Mutations in a nanobody directed at a Fibrella Immunity 53 family protein

A tryptophan on a β-strand was the most distinctive residue of the site examined on this target, an Immunity 53 family protein from Fibrella, or possibly one domain of it. The site lay mostly on strands and adjoining loops, and the binder was a nanobody (VHH). All structures and binding outcomes here were computed, not measured.

Target sequence: MNELQSTLQWISDWFKVNCDGDWEHENQIMIQTISNPGWLLTVDLSDTTLENIEREETFDNSETDWYFYTISEKKFTGSGDLSKLPSLLYAFQENALLSQE

Starting nanobody sequence: QVQLQESGGGLVQAGGSLRLSCAASGSIHTLFEMGWYRQAPGKLRELVAAIFVIGLPIYADSVKGRFTISRDNAKNTVYLQMNSLKAEDTAVYYCNAVDIGKNTVDEYWGQGTQVTVSS

Predicted structure:
């Protein structure tokens, strides 16, 4: 299983661990494009180990090679150029793993 | 709903400057991104510049070094300072915003403002 496949499986398992019969109806993982063009990844973090985290990271190498994310107000919000969806997913996973320590 | 109102367009001679403004109003949650796009007759609409809520700007190659995007979060307003204007910059300029709510991500567009650069 390659790194991306492992991360997607991990994210699925993370979501499942947070399900309690109510949480999954009010909390979502959303992936969509925005007009820049770019990716937007949002993850609702209420009642998870990430809900009180405040973090911001920027990875800006050029006008066509960039991504960033924030964790604030119980939400992970990340954006990047069209090649950066895996990077956003890895960033979410890394923060979630650290929050479990 | 969010409404976007552009201002600052007009006629200017090549080498001149203009400053565009776009104010957002309405039911705003988090203006994650605000930006400017342009469309010349017979051409596709293209990104000019965008600025994210964290202050990170991105620019099209054709405007780098000549245009500067900025935002005033207190006024929910984005600005485009356009210097060293060229005939090729003639277009309708559209404001764009991405608003992120609890379970929503919505994009909005302004009506557009004409910029005409005479030689």
């Amino acid at each position: 299983m390659n790194e991306l496949q492992s991360t997607l499986q991990w994210i699925s398992d993370w979501f499942k661990v947070n399900c309690d019969g109510d949480w999954e109806h009010e909390n979502q993982i959303m992936i969509q494009t925005i007009s820049n063009p770019g990716w937007l990844l949002t993850v609702d973090l209420s009642d998870t180990t990430l809900e009180n985290i405040e973090r911001e990271e920027t990875f800006d190498n050029s006008e066509t090679d960039w991504y960033f994310y924030t964790i604030s107000e119980k939400k992970f919000t990340g954006s990047g150029d069209l090649s950066k969806l895996p990077s956003l997913l890895y960033a979410f996973q890394e923060n979630a793993l650290l929050s479990q320590e | 709903q969010v409404q976007l109102q552009e201002s600052g367009g007009g006629l200017v001679q090549a080498g001149g400057s203009l400053r565009l403004s776009c104010a957002a109003s309405g039911s705003i949650h988090t203006l994650f991104e605000m930006g400017w796009y342009r469309q010349a007759p017979g051409k596709l609409r293209e990104l000019v510049a965008a600025i994210f809520v964290i202050g990170l700007p991105i620019y099209a190659d054709s405007v780098k070094g000549r245009f500067t995007i900025s935002r005033d979060n207190a006024k929910n307003t984005v600005y485009l300072q356009m210097n060293s204007l060229k005939a090729e910059d003639t277009a309708v300029y559209y404001c764009n915003a991405v608003d992120i709510g609890k379970n929503t991500v919505d994009e909005y567009w302004g009506q557009g403002t004409q910029v005409t650069v005479s030689s």

Residues were numbered sequentially along each chain, not by an antibody scheme. In the starting model, the nanobody's CDR2 covered that tryptophan, Trp66, and the nearby target residue Phe68. CDR1 reached target Leu40 and Asn36, and CDR3 ran past target Ile34, Ser35 and Lys75. Each step mutated the best nanobody so far, called the parent, and was compared with it.

Step 1. Tighter binding to the target was computed for isoleucine 58 to leucine, in CDR2. Ile58 had rested against target Asn36 and Trp66, and leucine kept both while also reaching Glu63. The two side chains are equal in size, but leucine branches one carbon farther from the backbone, which may have suited this surface better. The variant became the parent.

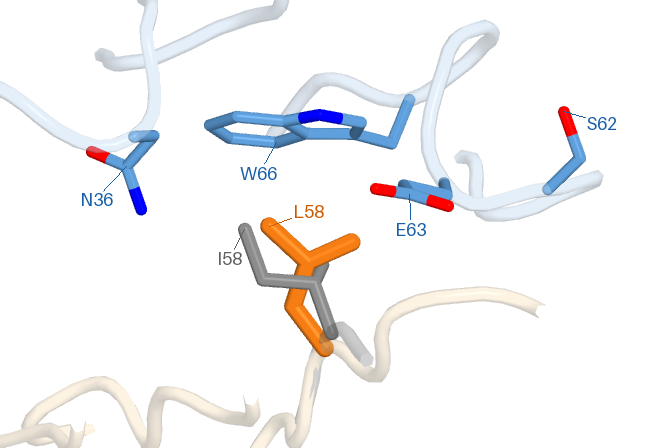
Isoleucine 58 to leucine near target Asn36, Glu63 and Trp66, with the old side chain gray, the new one orange and target residues blue. The close-ups each come from a single predicted structure, whose polar contacts are dashed; the text follows the consensus of the predictions, so the two can differ.

Step 2. With phenylalanine 32 to aspartate in CDR1, and isoleucine 54 to valine and leucine 58 to valine in CDR2, the binder was predicted to hold the target far less firmly. The variant could not be placed reliably, so its contacts were unknown. In the parent, Phe32 lay against target Leu40, Phe68, Thr77 and Ser79. A charge on that largely nonpolar patch was probably costly, but both valines also removed bulk, and the effects could not be separated. The parent was kept.

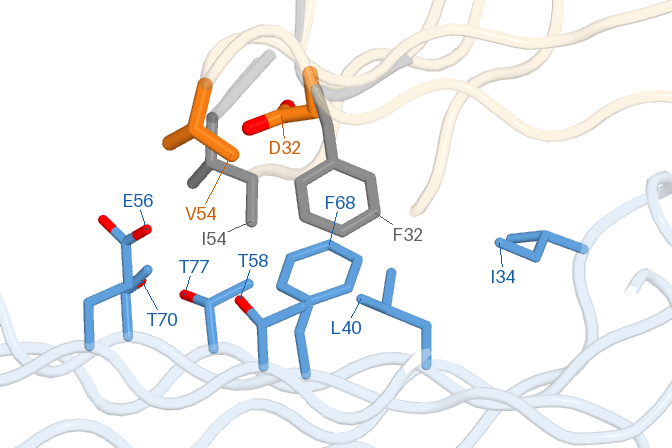
Phenylalanine 32 to aspartate and isoleucine 54 to valine, laid onto the parent's pose near target Leu40, Glu56, Phe68 and Thr77.

Step 3. Binding was examined for phenylalanine 32 to tyrosine, isoleucine 54 to valine and leucine 58 to isoleucine, and the predicted result was a large loss relative to the parent. Tyr32 retained the phenylalanine's contacts and added a hydrogen bond to target Ser79, while Val54 still met target Glu56 and Phe68. Ile58 touched only Trp66 on the target, giving up Asn36 and Glu63. Undoing step 1 plausibly contributed, although the other mutations could have shared the cost. None was retained.

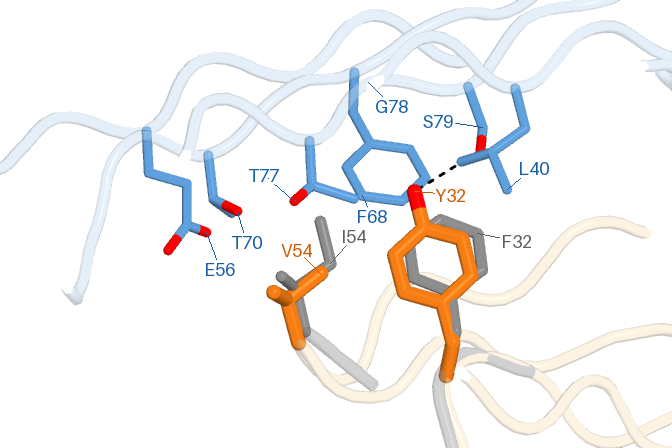
Phenylalanine 32 to tyrosine and isoleucine 54 to valine beside target Leu40, Glu56, Phe68 and Ser79.

Step 4. Essentially unaltered binding was computed for asparagine 103 to glutamate, in CDR3. Asn103 had leaned on target Gln28, whereas glutamate only grazed Gln28 and Met30. That neither the weaker contact nor the added charge mattered much suggested a peripheral position. The parent stayed in place.

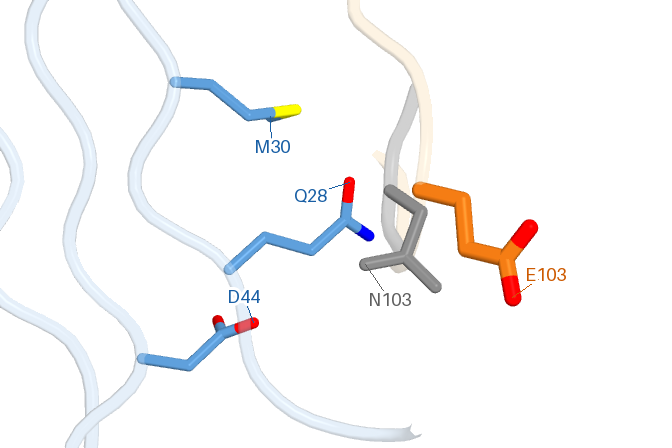
Asparagine 103 to glutamate near target Gln28, Met30 and Asp44.

Step 5. With leucine 56 to serine and leucine 58 to lysine in CDR2, plus asparagine 103 to arginine, the binder was expected to hold the target much less firmly. No dependable model of the complex emerged. The parent's leucines had covered target Thr58, Asp60, Phe68 and Trp66, among others, and Asn103 had met Gln28. Losing nonpolar cover over the aromatic residues was a likely cause, though no mutation was isolated. The variant was discarded.

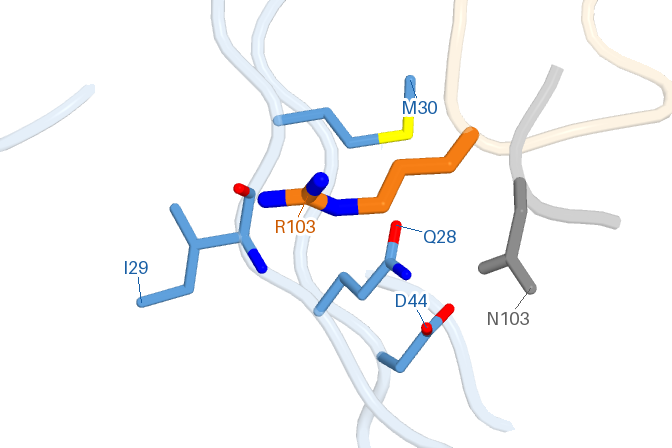
Asparagine 103 to arginine, laid onto the parent's pose near target Gln28, Met30 and Asp44.

Step 6. The variant combining leucine 56 to isoleucine and tyrosine 59 to glutamate in CDR2 with glycine 101 to aspartate in CDR3 showed a predicted loss relative to the parent. Ile56 kept target Thr58 but no longer reached Asp60 or Phe68. Positions 59 and 101 stayed at the fringe of target Glu63 and Lys75, respectively, and Asp101 formed no salt bridge. Reduced packing at position 56 might have explained the result, as might the added negative charge facing an acidic target. The parent was unchanged.

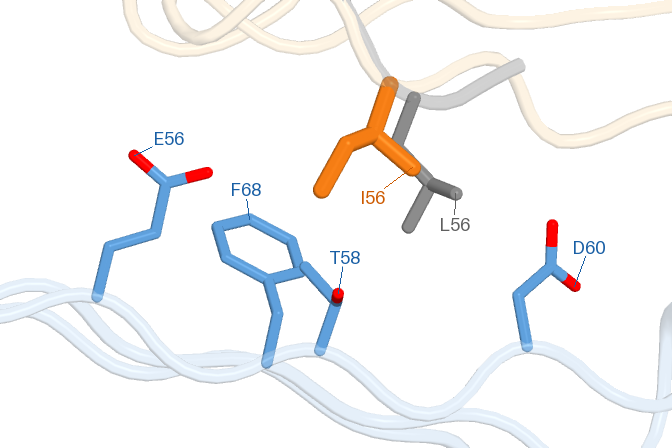
Leucine 56 to isoleucine beside target Glu56, Thr58, Asp60 and Phe68.

Step 7. Weaker binding was computed for phenylalanine 52 to histidine, in CDR2. Phe52 had spanned target Trp66 and Phe68, but the smaller, more polar ring reached only Phe68. Despite new framework contacts, the nanobody also lost the hydrogen bond from its Glu33 to target Asn36, and its Phe32 and Leu56 parted from target Ser79 and Asp60. The phenyl ring thus appeared to help seat its neighbours, and it was kept.

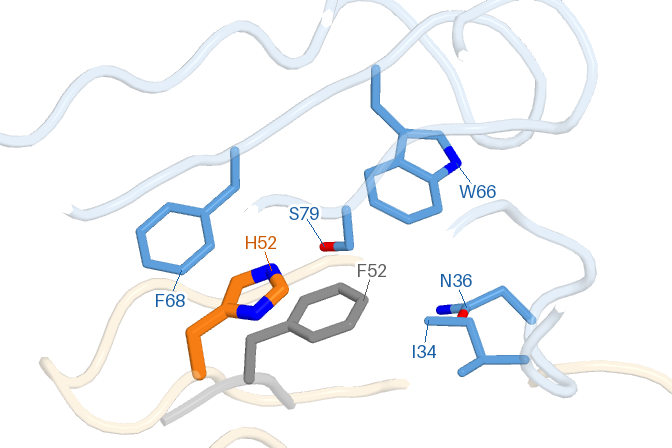
Phenylalanine 52 to histidine among target Ile34, Asn36, Trp66 and Phe68.

Step 8. With proline 57 to lysine in CDR2, and isoleucine 100 to leucine and glutamate 107 to tyrosine in CDR3, the binder was predicted to hold the target more firmly. Lys57 was only marginally in contact, as the proline had been, and Leu100 met target Leu40 as isoleucine had. Tyr107 preserved a hydrogen bond to the backbone of target Ser35 and replaced glutamate's bond to the serine side chain with packing.

Elsewhere, the nanobody's Tyr37 traded its backbone bonds with target Ser35 and Asn36 for a bond to the Ser35 side chain. Its Phe52 reached target Ile34, and its Tyr59 formed a backbone hydrogen bond with target Glu63. A more positive net charge may also have suited the acidic target. No mutation could be credited alone, and all three entered the parent.

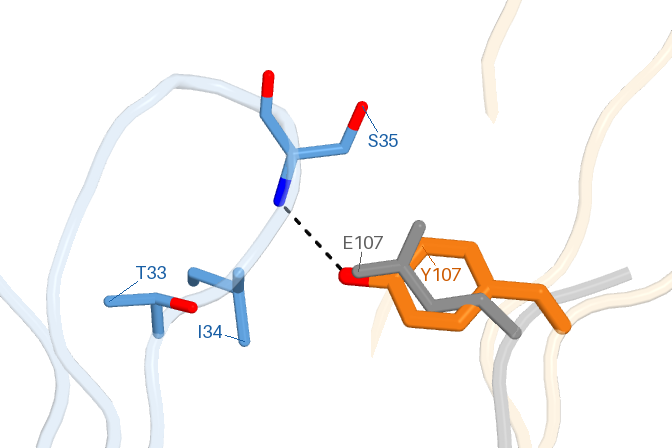
Glutamate 107 to tyrosine beside target Thr33, Ile34 and Ser35.

Step 9. For phenylalanine 52 to tyrosine, the predicted result was a large loss of binding relative to the parent. Tyrosine still lay against target Trp66 and Phe68 and gained a hydrogen bond to Asn36, but it lost Ile34. The hydroxyl may have shifted the ring or been costly to bury, and the new bond evidently did not compensate. The mutation was dropped.

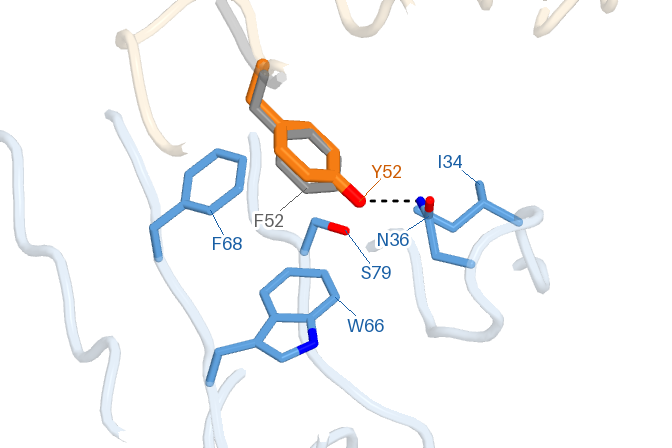
Phenylalanine 52 to tyrosine among target Ile34, Asn36, Trp66 and Phe68.

Step 10. Weaker binding was computed for leucine 56 to lysine. In this parent, Leu56 touched target Asp60 and Trp66. Lysine maintained both contacts and added a salt bridge to Asp60, so the contacts alone did not explain the decline. A surface salt bridge competes with water and may have been worth less than a branched nonpolar group beside the tryptophan. Leucine was retained.

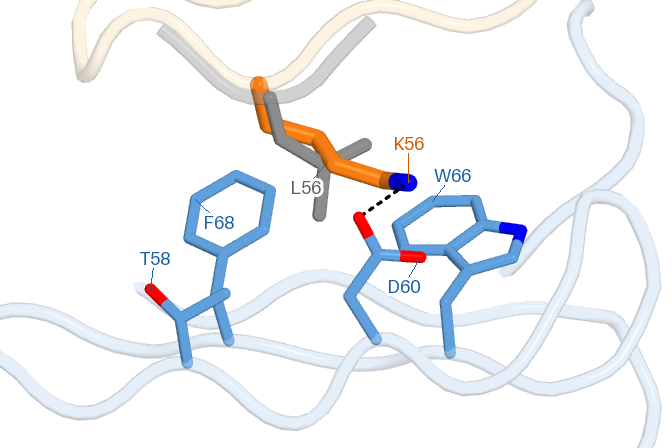
Leucine 56 to lysine near target Thr58, Asp60, Trp66 and Phe68.

Step 11. With leucine 58 to isoleucine, the binder was modelled as holding the target far less firmly. The side chain stayed on target Trp66 but exchanged Asn36 for Glu63. Target Glu63 in turn lost its backbone hydrogen bond with the nanobody's Tyr59 and its salt bridge with framework Lys64, and came close to the like-charged framework Asp61. Together with step 1, this suggested that leucine's shape mattered more than simply touching Glu63. The parent stood.

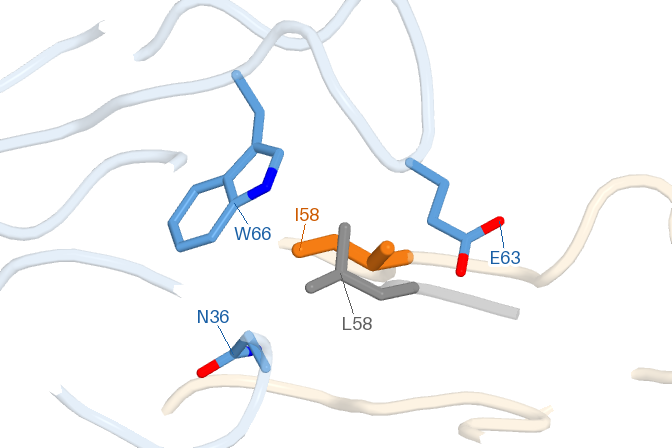
Leucine 58 to isoleucine beside target Asn36, Glu63 and Trp66.

Step 12. Binding was examined for valine 98 to leucine, in CDR3, and the predicted result was a gain over the parent. Val98 had touched target Ile34 in the starting design but had no consistent contact in this parent. Leucine, longer by one carbon, restored that contact, probably by closing a small nonpolar gap. This variant became the parent.

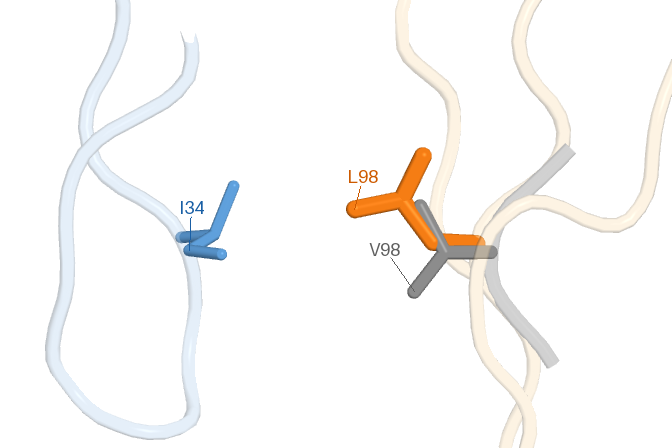
Valine 98 to leucine next to target Ile34.

Step 13. Weaker binding was computed for glycine 101 to arginine. The backbone hydrogen bond with target Lys75 persisted, and the new side chain found no partner, so the contacts offered no clear cause. The loop may have needed glycine's conformational freedom, an inference also compatible with the aspartate variant of step 6. Glycine was kept.

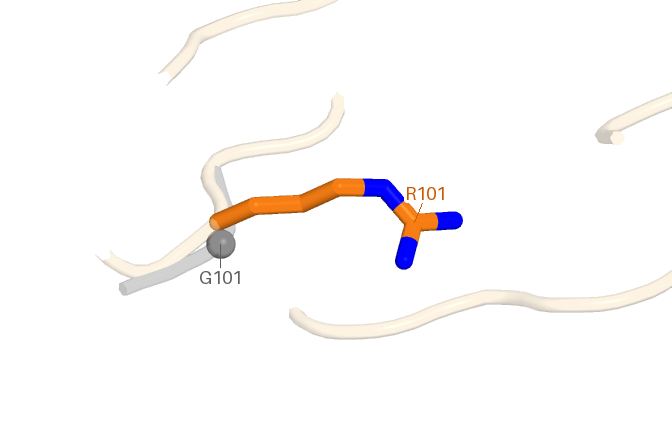
Glycine 101 to arginine, with no target residue close enough to be drawn.

Step 14. With phenylalanine 52 to valine, the binder was predicted to hold the target much less firmly. Valine retained target Phe68 but fell short of Ile34 and Trp66. The nanobody's Leu56 also left target Trp66, and its Leu58 and Tyr59 lost target Glu63, despite gains by its Tyr37 and Ile54. With the histidine and tyrosine results, this implied a need for a ring both large and nonpolar. The mutation was not adopted.

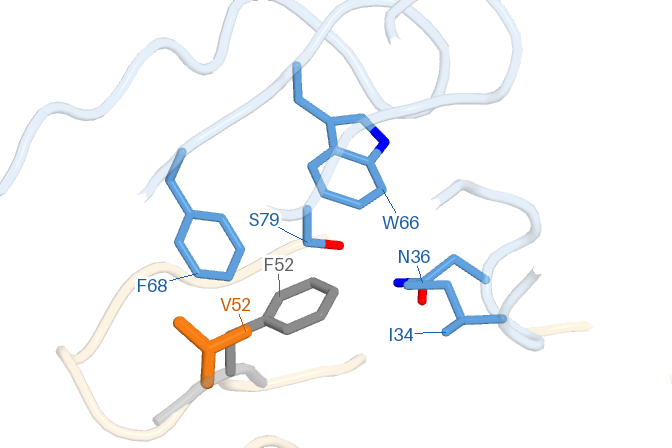
Phenylalanine 52 to valine among target Ile34, Asn36, Trp66 and Phe68.

Step 15. The leucine 98 to phenylalanine variant gave a predicted loss of binding relative to the parent. The ring kept target Ile34 and extended to Leu40, but the nanobody's Val105 lost its own contact with that leucine. Phenylalanine seemed to crowd a neighbour in a space that valine had underfilled. Leu98 remained.

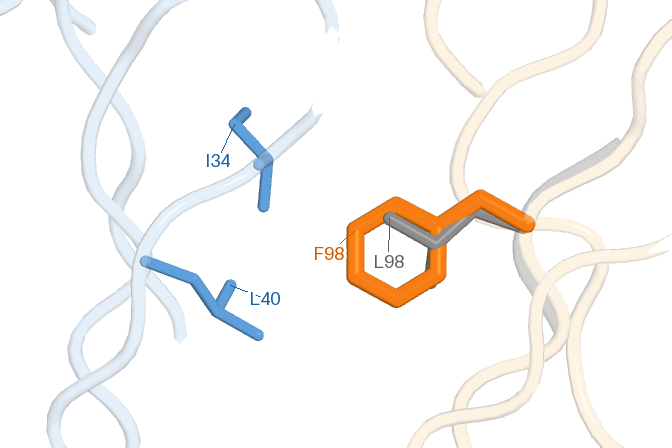
Leucine 98 to phenylalanine beside target Ile34 and Leu40.

Step 16. Weaker binding was computed for glutamate 33 to leucine, in CDR1. Glu33 had hydrogen-bonded to target Asn36, whereas leucine only brushed Ile34 and Asn36. The bond between framework Tyr37 and target Ser35 also disappeared. This target loop appeared to need polar partners, and glutamate was retained.

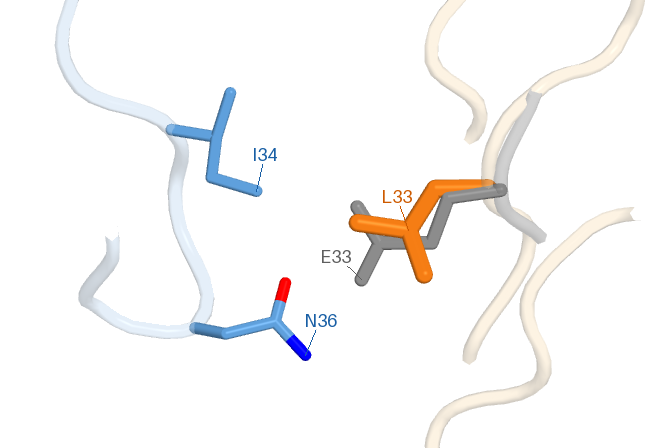
Glutamate 33 to leucine near target Ile34 and Asn36.

Step 17. With asparagine 103 to glutamine, the binder was expected to hold the target about as firmly as before. In this parent, Asn103 only skimmed target Gln28 and Asp44. Glutamine settled against Gln28 and hydrogen-bonded to the backbone of target Glu26. As in step 4, contacts at this edge seemed to count for little, and the parent was kept.

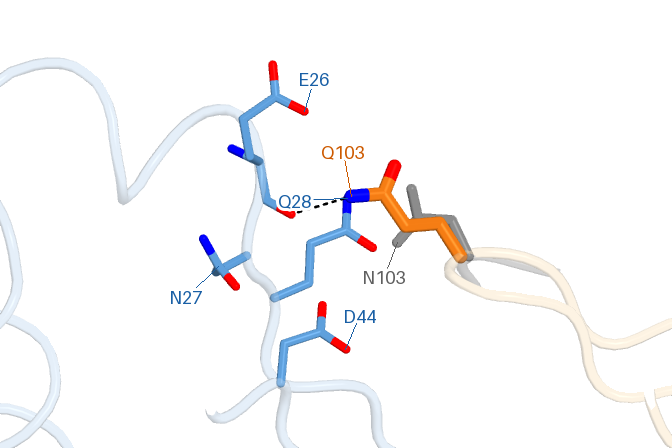
Asparagine 103 to glutamine near target Glu26, Gln28 and Asp44.

The best design overall came from step 12 and carried Lys57, Leu58, Leu98, Leu100 and Tyr107 as its mutations. It was predicted to bind far better than the starting nanobody, with a confidently modelled interface.

Final nanobody sequence: QVQLQESGGGLVQAGGSLRLSCAASGSIHTLFEMGWYRQAPGKLRELVAAIFVIGLKLYADSVKGRFTISRDNAKNTVYLQMNSLKAEDTAVYYCNALDLGKNTVDYYWGQGTQVTVSS

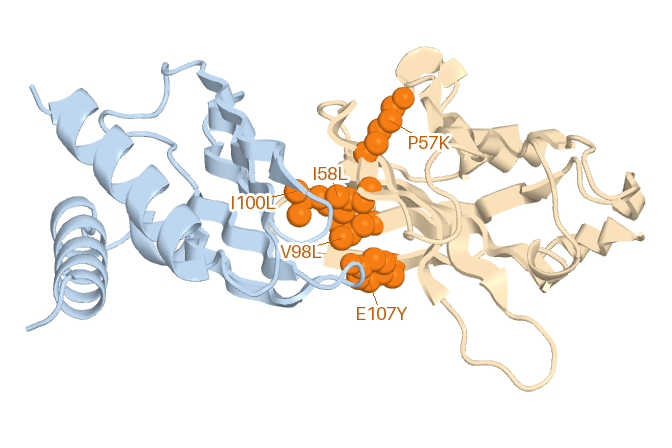
The whole final complex, with the target pale blue, the binder pale orange and side chains that differ from the start shown as orange spheres.

The predictions favored closely fitted nonpolar side chains over target Ile34, Leu40, Trp66 and Phe68. On the nanobody, this meant phenylalanine at 52, leucine at 56 and 58, and leucine at 98, where valine seemed too short and phenylalanine too bulky. Phe32 and Ile54 completed this surface, although neither was varied alone.

Around that core, the favored design offered polar partners: Glu33 for target Asn36, Tyr37 and Tyr107 for target Ser35, Tyr59 and Lys64 for target Glu63, and the backbone of Gly101 and Lys102 for target Lys75. Position 103 tolerated asparagine, glutamate or glutamine. The predictions disfavored smaller or more polar residues at 52, isoleucine at 58, leucine at 33 and arginine at 101. They also disfavored giving up a well-fitted nonpolar side chain in the core for a new hydrogen bond or salt bridge.